Nanobody design against a bacterial SCP2 sterol-binding domain-containing protein

The site on this bacterial SCP2 sterol-binding domain-containing protein poses a problem of shape. It is largely helical, with methionine, phenylalanine and leucine side chains set among polar ones. Such greasy groups offer no hydrogen bonds strong enough to steer a partner, so a binder must cover them closely without crowding them or stranding polar atoms away from water.

Target sequence: MRRSTTPMATQYHCTIADETIAVQLGKHEKPSITISMNESDYLDMINGKLNGQMAFMTGKLKIAGDMGLALKLQSLFKSRVGGTPATTVQQVIDGMAENFNKDASKGLNAIYQFDLA

Starting nanobody sequence: QVQLVESGGGLVQAGGSLRLSCAASGRSFRILAAGWFRQAPGKEREFVAVVNWSDGPTDYAHSVKGRFTISRDNAKNTVYLQMNSLKPEDTAVYYCAVLVIYPGGRMALYWGQGTQVTVSS

A model of the two together, with the target as the first chain:
Amino acid sequence: MRRSTTPMATQYHCTIADETIAVQLGKHEKPSITISMNESDYLDMINGKLNGQMAFMTGKLKIAGDMGLALKLQSLFKSRVGGTPATTVQQVIDGMAENFNKDASKGLNAIYQFDLA
Amino acid sequence: QVQLVESGGGLVQAGGSLRLSCAASGRSFRILAAGWFRQAPGKEREFVAVVNWSDGPTDYAHSVKGRFTISRDNAKNTVYLQMNSLKPEDTAVYYCAVLVIYPGGRMALYWGQGTQVTVSS
């Protein structure tokens, strides 16, 4: 197993199908959408300090693939943290299954790749 | 499906002003955000200014802050860039970009054809 010597980028992907979510570290071969951001900007967005549309327009958020899926992401998870901000990407990943909005995912079959630097 | 028409570019002396306009037309869309970008010869396209359409927050590149003002007219689907205190380094082709949403939730980013701004010293 080769280990990166650069303390860096978190890659993870979410597979959403049949009103369920599976979250795995690493890169998926064929994601429906890839979302790329610096980790600090990502955390600001998750915590409600950075608007997603503004991040996209300013280049802080880069999207490859189906842009409609990026908008859908807003409805897929419960409650933005008003009083309990995430300070690491791992905290966000660890909470995704618990915060997943099953009802908002009806009919969605997609793989979201996150490439965070 | 959305068409963007930029206007207002031209030749101006350093210290002068120009106002760019970008009108979006088409059917059954709503604007989520709009912005201006520019590309000088031999350089990559760079961000200039953005406005969030519904509530109005703006952001600017550091190089234009205090000199350029982005604004919009929601009724006319038009975004503007007021450029004051122009410098030769502002010379570029300026592009508007508009992020839209359609019924059903599909989003698309549209770019204008570009308008030349030339600032002579």
């Amino acid at each position: 197993m080769r280990r990166s010597t650069t303390p860096m980028a978190t890659q993870y992907h979410c597979t959403i199908a049949d009103e369920t979510i599976a979250v795995q570290l690493g890169k998926h071969e064929k994601p429906s959408i890839t979302i790329s951001m610096n980790e600090s900007d990502y955390l600001d967005m998750i915590n409600g300090k950075l608007n997603g549309q503004m991040a996209f327009m300013t280049g802080k958020l880069k999207i490859a693939g189906d842009m409609g899926l990026a908008l859908k992401l807003q409805s897929l998870f419960k409650s933005r943290v008003g009083g309990t901000p995430a300070t690491t990407v791992q905290q966000v990943i660890d909470g995704m299954a618990e915060n997943f909005n099953k009802d908002a995912s009806k009919g969605l079959n997609a793989i979201y790749q996150f490439d965070l630097a | 499906q959305v068409q963007l028409v930029e206007s207002g570019g031209g030749l101006v002396q350093a210290g002068g002003s120009l106002r760019l306009s970008c009108a979006a037309s088409g059917r059954s869309f709503r604007i989520l955000a709009a912005g201006w970008f520019r590309q000088a010869p031999g350089k990559e396209r760079e961000f200039v200014a953005v406005v969030n359409w519904s509530d109005g927050p703006t952001d600017y590149a550091h190089s234009v802050k205090g000199r350029f003002t982005i604004s919009r007219d929601n009724a006319k689907n038009t975004v503007y860039l007021q450029m004051n205190s122009l410098k030769p380094e502002d010379t570029a082709v300026y592009y508007c970009a508009v992020l839209v949403i359609y019924p059903g939730g599909r989003m698309a980013l549209y770019w204008g054809q570009g308008t030349q701004v030339t600032v002579s010293s």

All structures and binding outcomes here were computed, and none was measured. Residues are numbered sequentially along each chain, not by an antibody scheme. Each design made one swap in the nanobody and was compared with the parent sequence, meaning the best one up to that point.

Design 1. Leu99 to Trp changed a CDR3 residue that lay against the target's Gln53, Phe56 and Met57. Predicted binding was much weaker, and the starting sequence remained the parent. No reliable placement of the nanobody emerged, so there were no new contacts to inspect. The indole ring may have been too large for the space that leucine occupied.

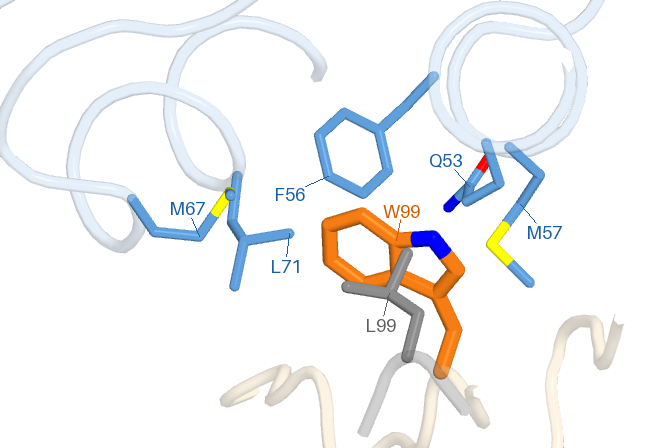
Leu99 to Trp, with the old side chain in gray, the new one in orange and the target's Gln53, Phe56, Met57, Met67 and Leu71 in blue. Here and below, any dashes link polar atoms that lie close in one sampled model; the text goes by what most predictions agree on, which may be fewer bonds.

Design 2. Gly105 to Tyr added a side chain in CDR3, where glycine had only grazed the target's Gly68. The swap was predicted to improve binding and entered the parent sequence. Tyr105 rested on the target's Leu71, while the hydrogen bond from the nanobody's Asn52 to the target's Asn51 disappeared. Covering the leucine probably gained more than that bond had been worth.

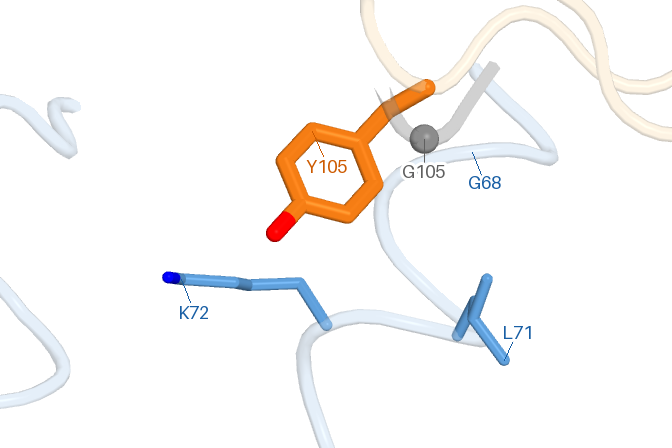
Gly105 to Tyr, shown with the target's Gly68, Leu71 and Lys72.

Design 3. Tyr105 to Asp replaced the ring lying on the target's Leu71 with a short acidic group. The score was essentially unchanged, and tyrosine stayed. Asp105 also reached Leu71, which suggested that an aromatic ring was not essential for this contact. The nearby target Lys72 might have made a negative charge acceptable, although no salt bridge was seen.

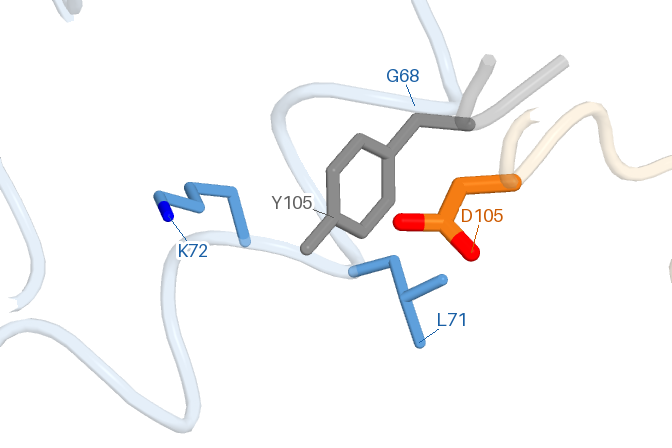
Tyr105 to Asp, near Gly68, Leu71 and Lys72 of the target.

Design 4. Leu99 to Phe put a flat ring in place of the branched chain that met the target's Gln53, Phe56 and Met57. This design was inferior by the score and was dropped. Phe99 kept the same partners, so the contacts alone did not explain the decline. A rigid ring probably fitted among them less comfortably, despite being similarly hydrophobic.

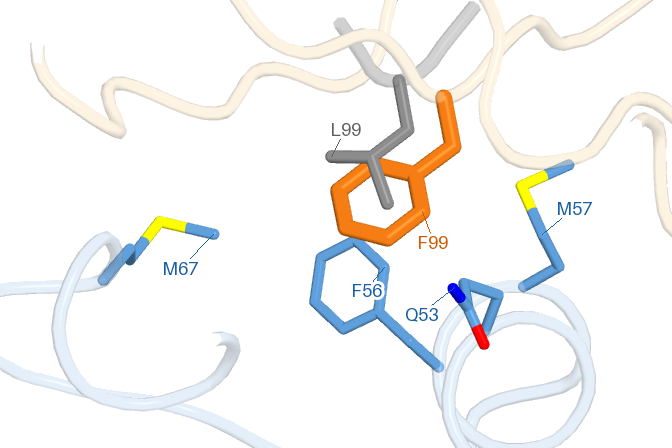
Leu99 to Phe, with target residues Gln53, Phe56, Met57 and Met67.

Design 5. Val51 to Leu lengthened a CDR2 residue that had only fleeting contact with the target's Met54. Predicted binding was about the same, and the parent sequence stood. Leu51 was just as peripheral, though the nanobody's Asn52 regained its hydrogen bond to the target's Asn51. Its return without a benefit suggested that this bond counted for little.

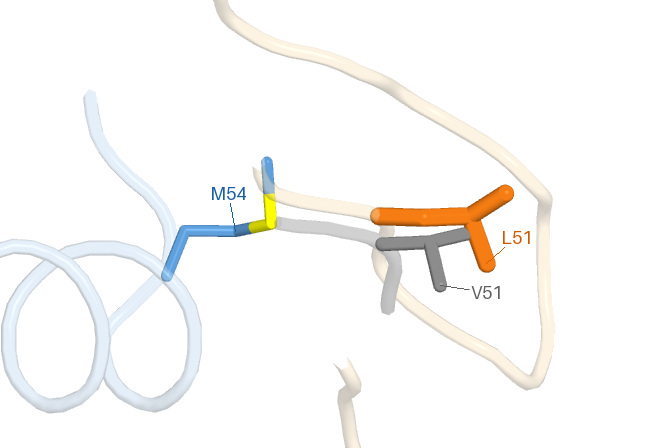
Val51 to Leu, beside the target's Met54.

Design 6. Asp59 to His altered a CDR2 residue on the fringe of the target's Met54, Thr58 and Lys60. The swap was predicted to impair binding and was not kept. His59 made firmer contact with the target's Thr58, so more contact did not mean a better design. One possible cost was the loss of a negative charge near Lys60.

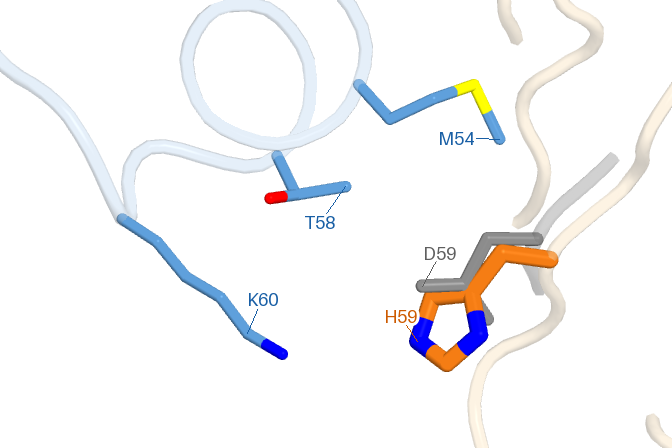
Asp59 to His, alongside Met54, Thr58 and Lys60 of the target.

Design 7. Ala33 to Gly removed the CDR1 methyl group that sat against the target's Met57. Predicted binding was far weaker, so alanine remained. Gly33 scarcely reached Met57, and the nanobody's Tyr105 came off the target's Leu71, although the bond from its Asn52 to the target's Asn51 returned. Deleting the methyl likely left a gap over the methionine and may have loosened the backbone.

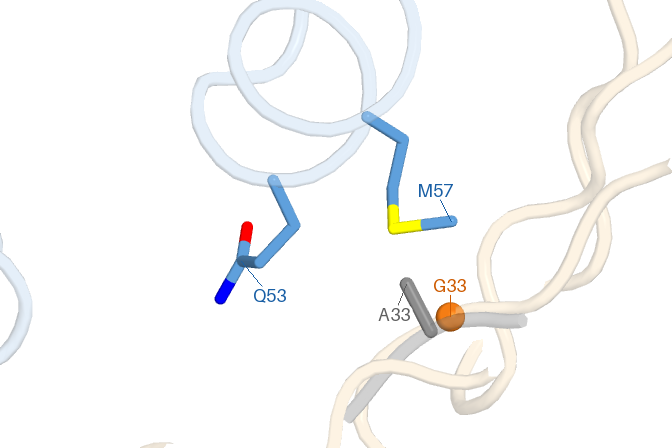
Ala33 to Gly, with the target's Gln53 and Met57.

Design 8. Leu99 to Ser placed a small hydroxyl side chain where leucine had touched the target's Gln53, Phe56 and Met57. The design was inferior by the score and was set aside. Ser99 hydrogen-bonded to Gln53 and still met Phe56, but no longer Met57. Elsewhere, the nanobody's Leu32, Phe37 and Met107 picked up the target's Leu71, Met57 and Phe56, respectively, while Tyr105 lost Leu71. Neither the new bond nor this rearrangement appeared to make up for the missing hydrocarbon.

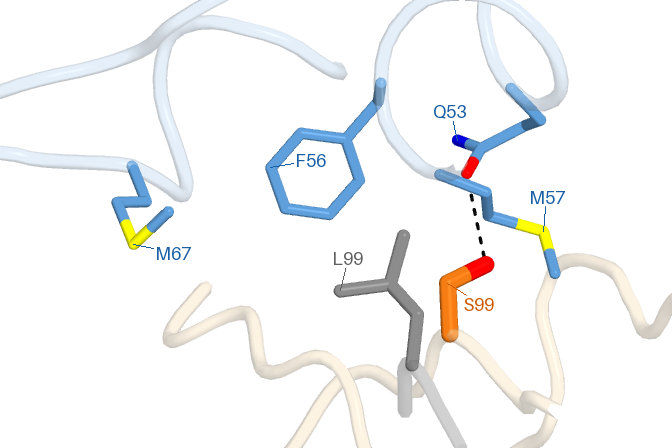
Leu99 to Ser, among target residues Gln53, Phe56, Met57 and Met67.

Design 9. Leu99 to Gln brought an amide to the position facing the target's Gln53, Phe56 and Met57. Predicted binding was much weaker, and leucine was retained. The modelling could not settle on a trustworthy complex. Glutamine is fairly close to leucine in size, so polarity was the likelier problem: it may have pushed its amide into greasy surroundings that the shorter serine could avoid.

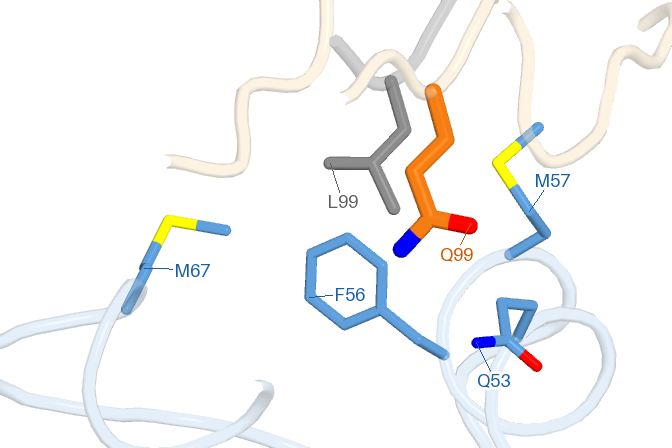
Leu99 to Gln, shown with the target's Gln53, Phe56, Met57 and Met67.

Design 10. Val50 to Ile added a carbon to a CDR2 side chain in contact with the target's Met54 and Met57. The swap was predicted to impair binding and was discarded. Ile50 still met both methionines, but the nanobody's Ala33 lost its contact with Met57. The extra bulk may have edged that methionine away from Ala33.

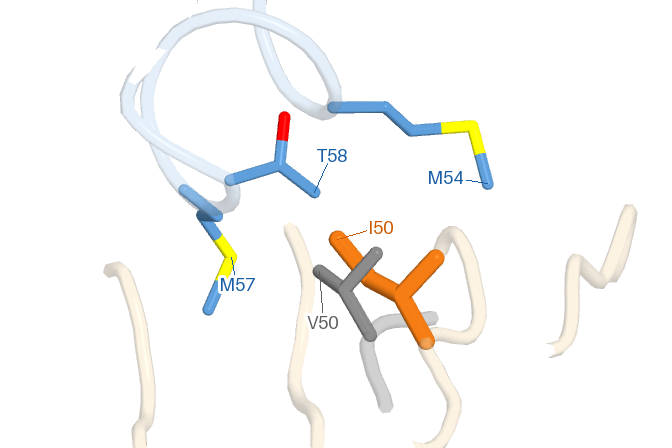
Val50 to Ile, against Met54, Met57 and Thr58 of the target.

Design 11. Leu32 to Lys introduced a positive charge at a CDR1 position that leaned on the target's Gln53. The score hardly moved, and the parent sequence kept leucine. Lys32 maintained the contact with Gln53. Its hydrocarbon stem could probably stand in for leucine while the charged tip stayed in water.

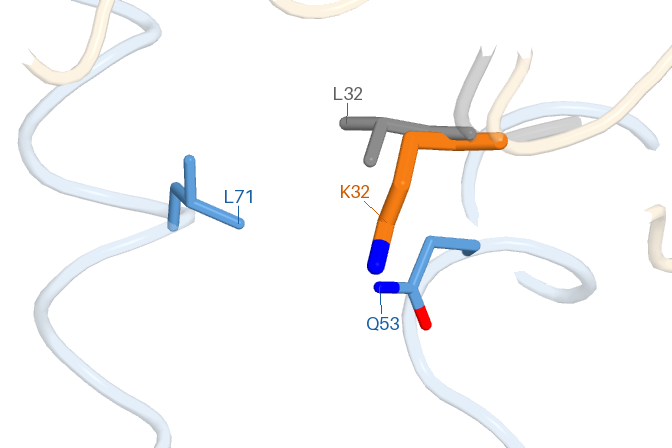
Leu32 to Lys, with the target's Gln53 and Leu71.

Design 12. Ala33 to Val enlarged the CDR1 side chain that touched the target's Met57. Predicted binding was stronger, and valine joined Tyr105 in the parent sequence. Val33 reached the target's Gln53 and Met54 as well as Met57. In the nanobody, framework residue Phe37 gained contact with Met57 as Val50 gave it up. The progression from glycine through alanine to valine suggested a small hollow that rewarded being filled.

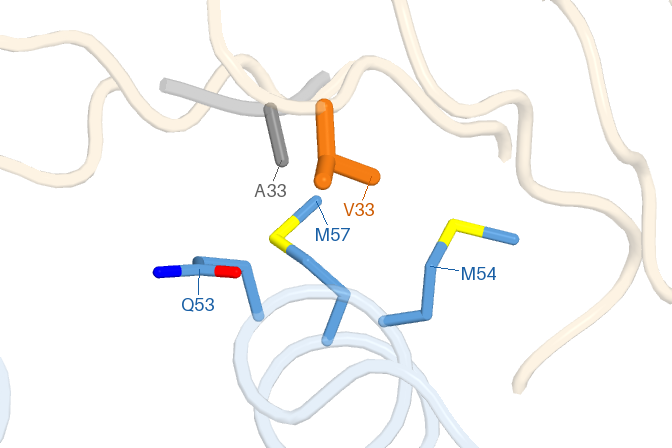
Ala33 to Val, next to target residues Gln53, Met54 and Met57.

Design 13. Leu99 to Tyr set a phenol ring where leucine had contacted the target's Gln53, Phe56 and Met57. This design was far inferior by the score and was not carried forward. It gave no dependable binding arrangement. Tyrosine may have combined the difficulties inferred from the earlier swaps here, an awkward ring and a polar tip in a hydrophobic spot.

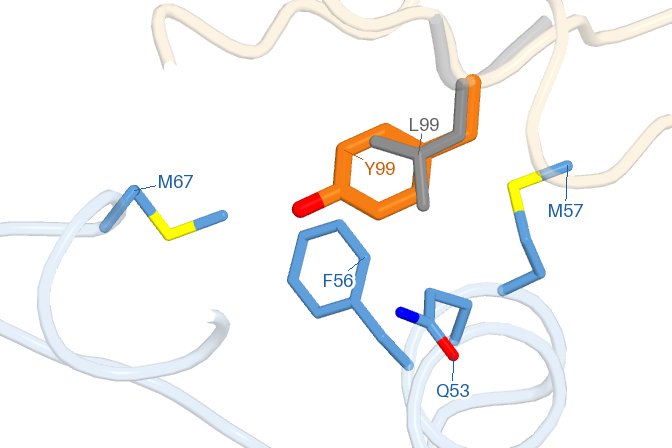
Leu99 to Tyr, with Gln53, Phe56, Met57 and Met67 of the target.

Design 14. Thr58 to Tyr, in the nanobody's CDR2, enlarged a residue that merely brushed the target's Met54. The swap was predicted to impair binding severely, and threonine stayed. Tyr58 remained marginal to Met54, while the target's Gln53 lost contact with the nanobody's Leu99 and gained it with Leu32. The ring may have disturbed the loop indirectly, but the contacts did not account for so large a drop.

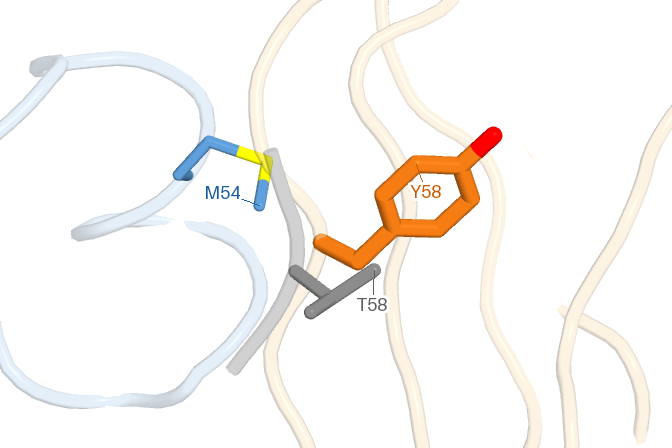
The nanobody's Thr58 to Tyr swap, near the target's Met54.

Design 15. Ile101 to Arg put a long, charged side chain at a CDR3 position resting on the target's Leu71. The design was superior by the score and became the parent sequence. Arg101 kept Leu71, presumably through its hydrocarbon stem, and the nanobody's Met107 let go of that residue. Its Leu32, Tyr105 and Leu109 gained the target's Gln53, Lys72 and Phe56, respectively. With no salt bridge in evidence, the benefit probably came from a better-seated CDR3.

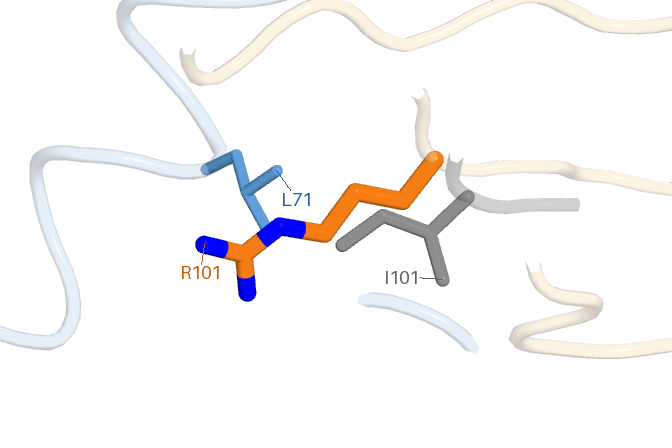
Ile101 to Arg, beside the target's Leu71.

Design 16. Tyr105 to Val shortened the CDR3 side chain that now spanned the target's Leu71 and Lys72. Predicted binding was weaker, and tyrosine was retained. Val105 held Leu71 but not Lys72, and the nanobody's Met107 returned to Leu71 while Leu109 lost the target's Phe56. Valine thus seemed to undo much of the arrangement that came with Arg101. Aspartate had been tolerated here in an earlier parent, so the value of tyrosine's reach may have depended on its neighbors.

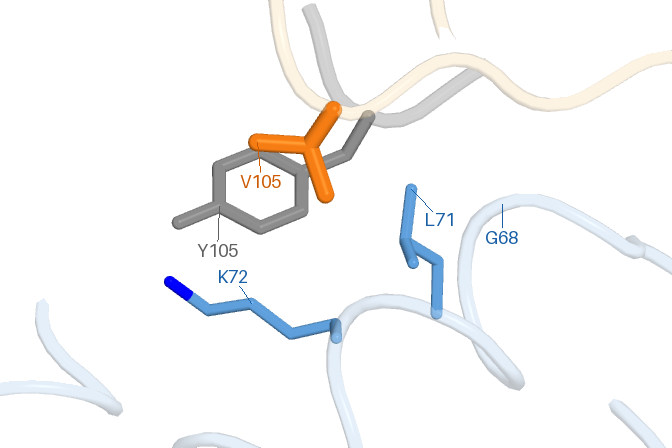
Tyr105 to Val, with target residues Gly68, Leu71 and Lys72.

Design 17. Val50 to Leu extended a CDR2 residue that, in this parent, contacted the target's Met54 and Thr58. The result was inferior by the score, leaving valine in place. Leu50 kept Met54 but exchanged Thr58 for Met57. As with isoleucine, a larger side chain probably crowded a methionine that other nanobody residues already covered.

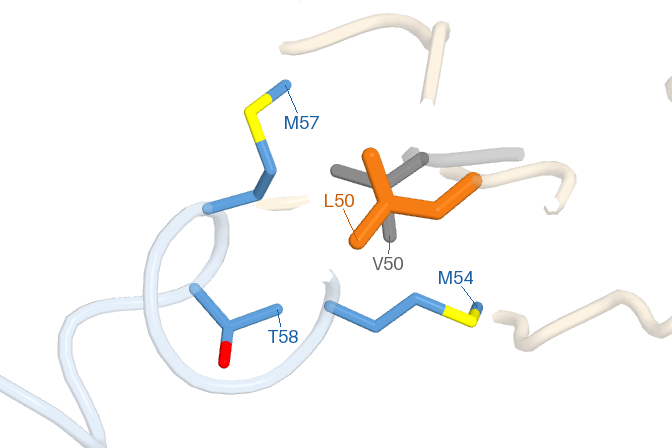
Val50 to Leu, shown with the target's Met54, Met57 and Thr58.

Design 18. Leu109 to Gly stripped away a CDR3 side chain lying across the target's Phe56 and Met57. Predicted binding was far weaker, and the parent sequence was unchanged. Gly109 made no lasting contact with the target. The swap likely uncovered part of the hydrophobic patch, and glycine's flexibility may also have loosened the base of the loop.

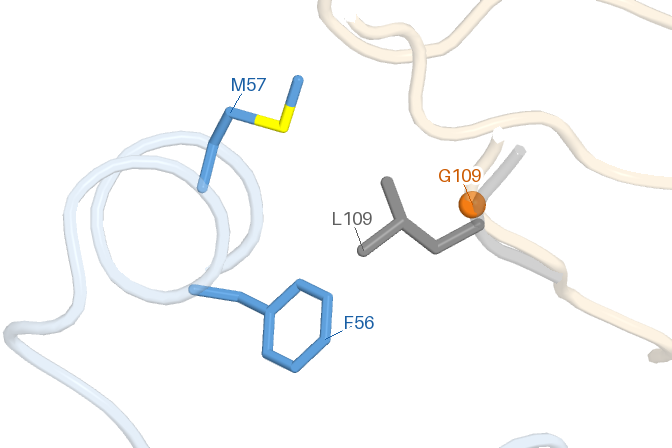
Leu109 to Gly, facing Phe56 and Met57 of the target.

Design 19. Thr58 to Asn gave the nanobody an amide at the CDR2 position that skimmed the target's Met54. The swap was predicted to impair binding and was not adopted. Asn58 had the same slight contact, which left the decline unexplained by the interface. Since tyrosine had also scored lower, threonine's branched side chain may have helped hold the local backbone in shape.

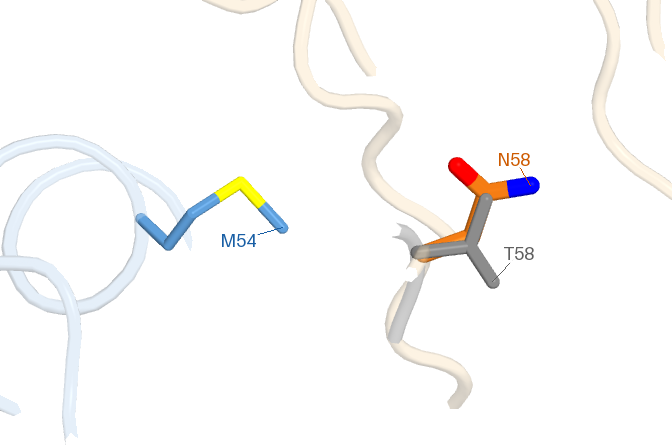
The nanobody's Thr58 to Asn swap, with the target's Met54.

The best sequence overall was design 15, which carried Gly105 to Tyr, Ala33 to Val and Ile101 to Arg. It was far superior to the starting nanobody by the score, and its interface was modelled with confidence.

Final nanobody sequence: QVQLVESGGGLVQAGGSLRLSCAASGRSFRILVAGWFRQAPGKEREFVAVVNWSDGPTDYAHSVKGRFTISRDNAKNTVYLQMNSLKPEDTAVYYCAVLVRYPGYRMALYWGQGTQVTVSS

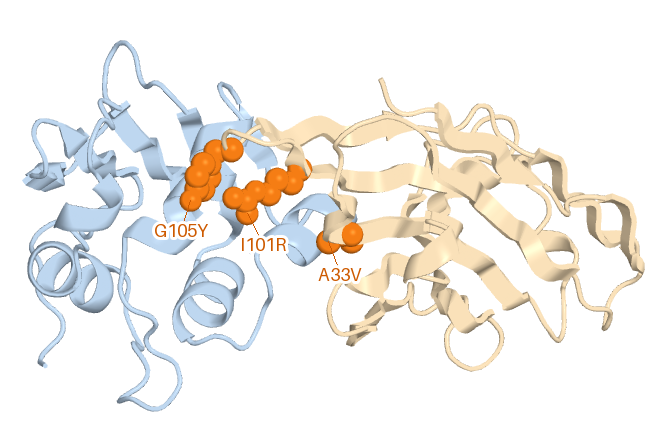
The whole final complex, with the target in pale blue, the nanobody in pale orange and the side chains that differ from the start as orange spheres.

The predictions favored a close, aliphatic fit over the target's Gln53, Met54, Phe56 and Met57. The nanobody's Leu99 and Leu109 covered Phe56 and Met57, while Val33 met Gln53 and both methionines. Leucine outscored every alternative tried at 99, valine was the best tried at 33, and position 50 preferred valine to larger aliphatic side chains. Framework residues Phe37 and Phe47 added contacts with the target's Met57 and Thr58, and Met107 met the target's Met67, though none of these was varied.

Around the target's Leu71 and Lys72, the predictions favored long side chains that pair hydrocarbon surface with a polar end, namely Arg101 and Tyr105. Charge was accommodated at nanobody positions 32, 101 and 105, whereas the hydrogen bond to the target's Asn51 appeared dispensable.

The computed results argued against rings or polar groups at nanobody position 99, glycine at 33 or 109, extra bulk at 50 and valine at 105. They also favored leaving the nanobody's Thr58 and Asp59 alone, even though both lay only at the edge of the interface.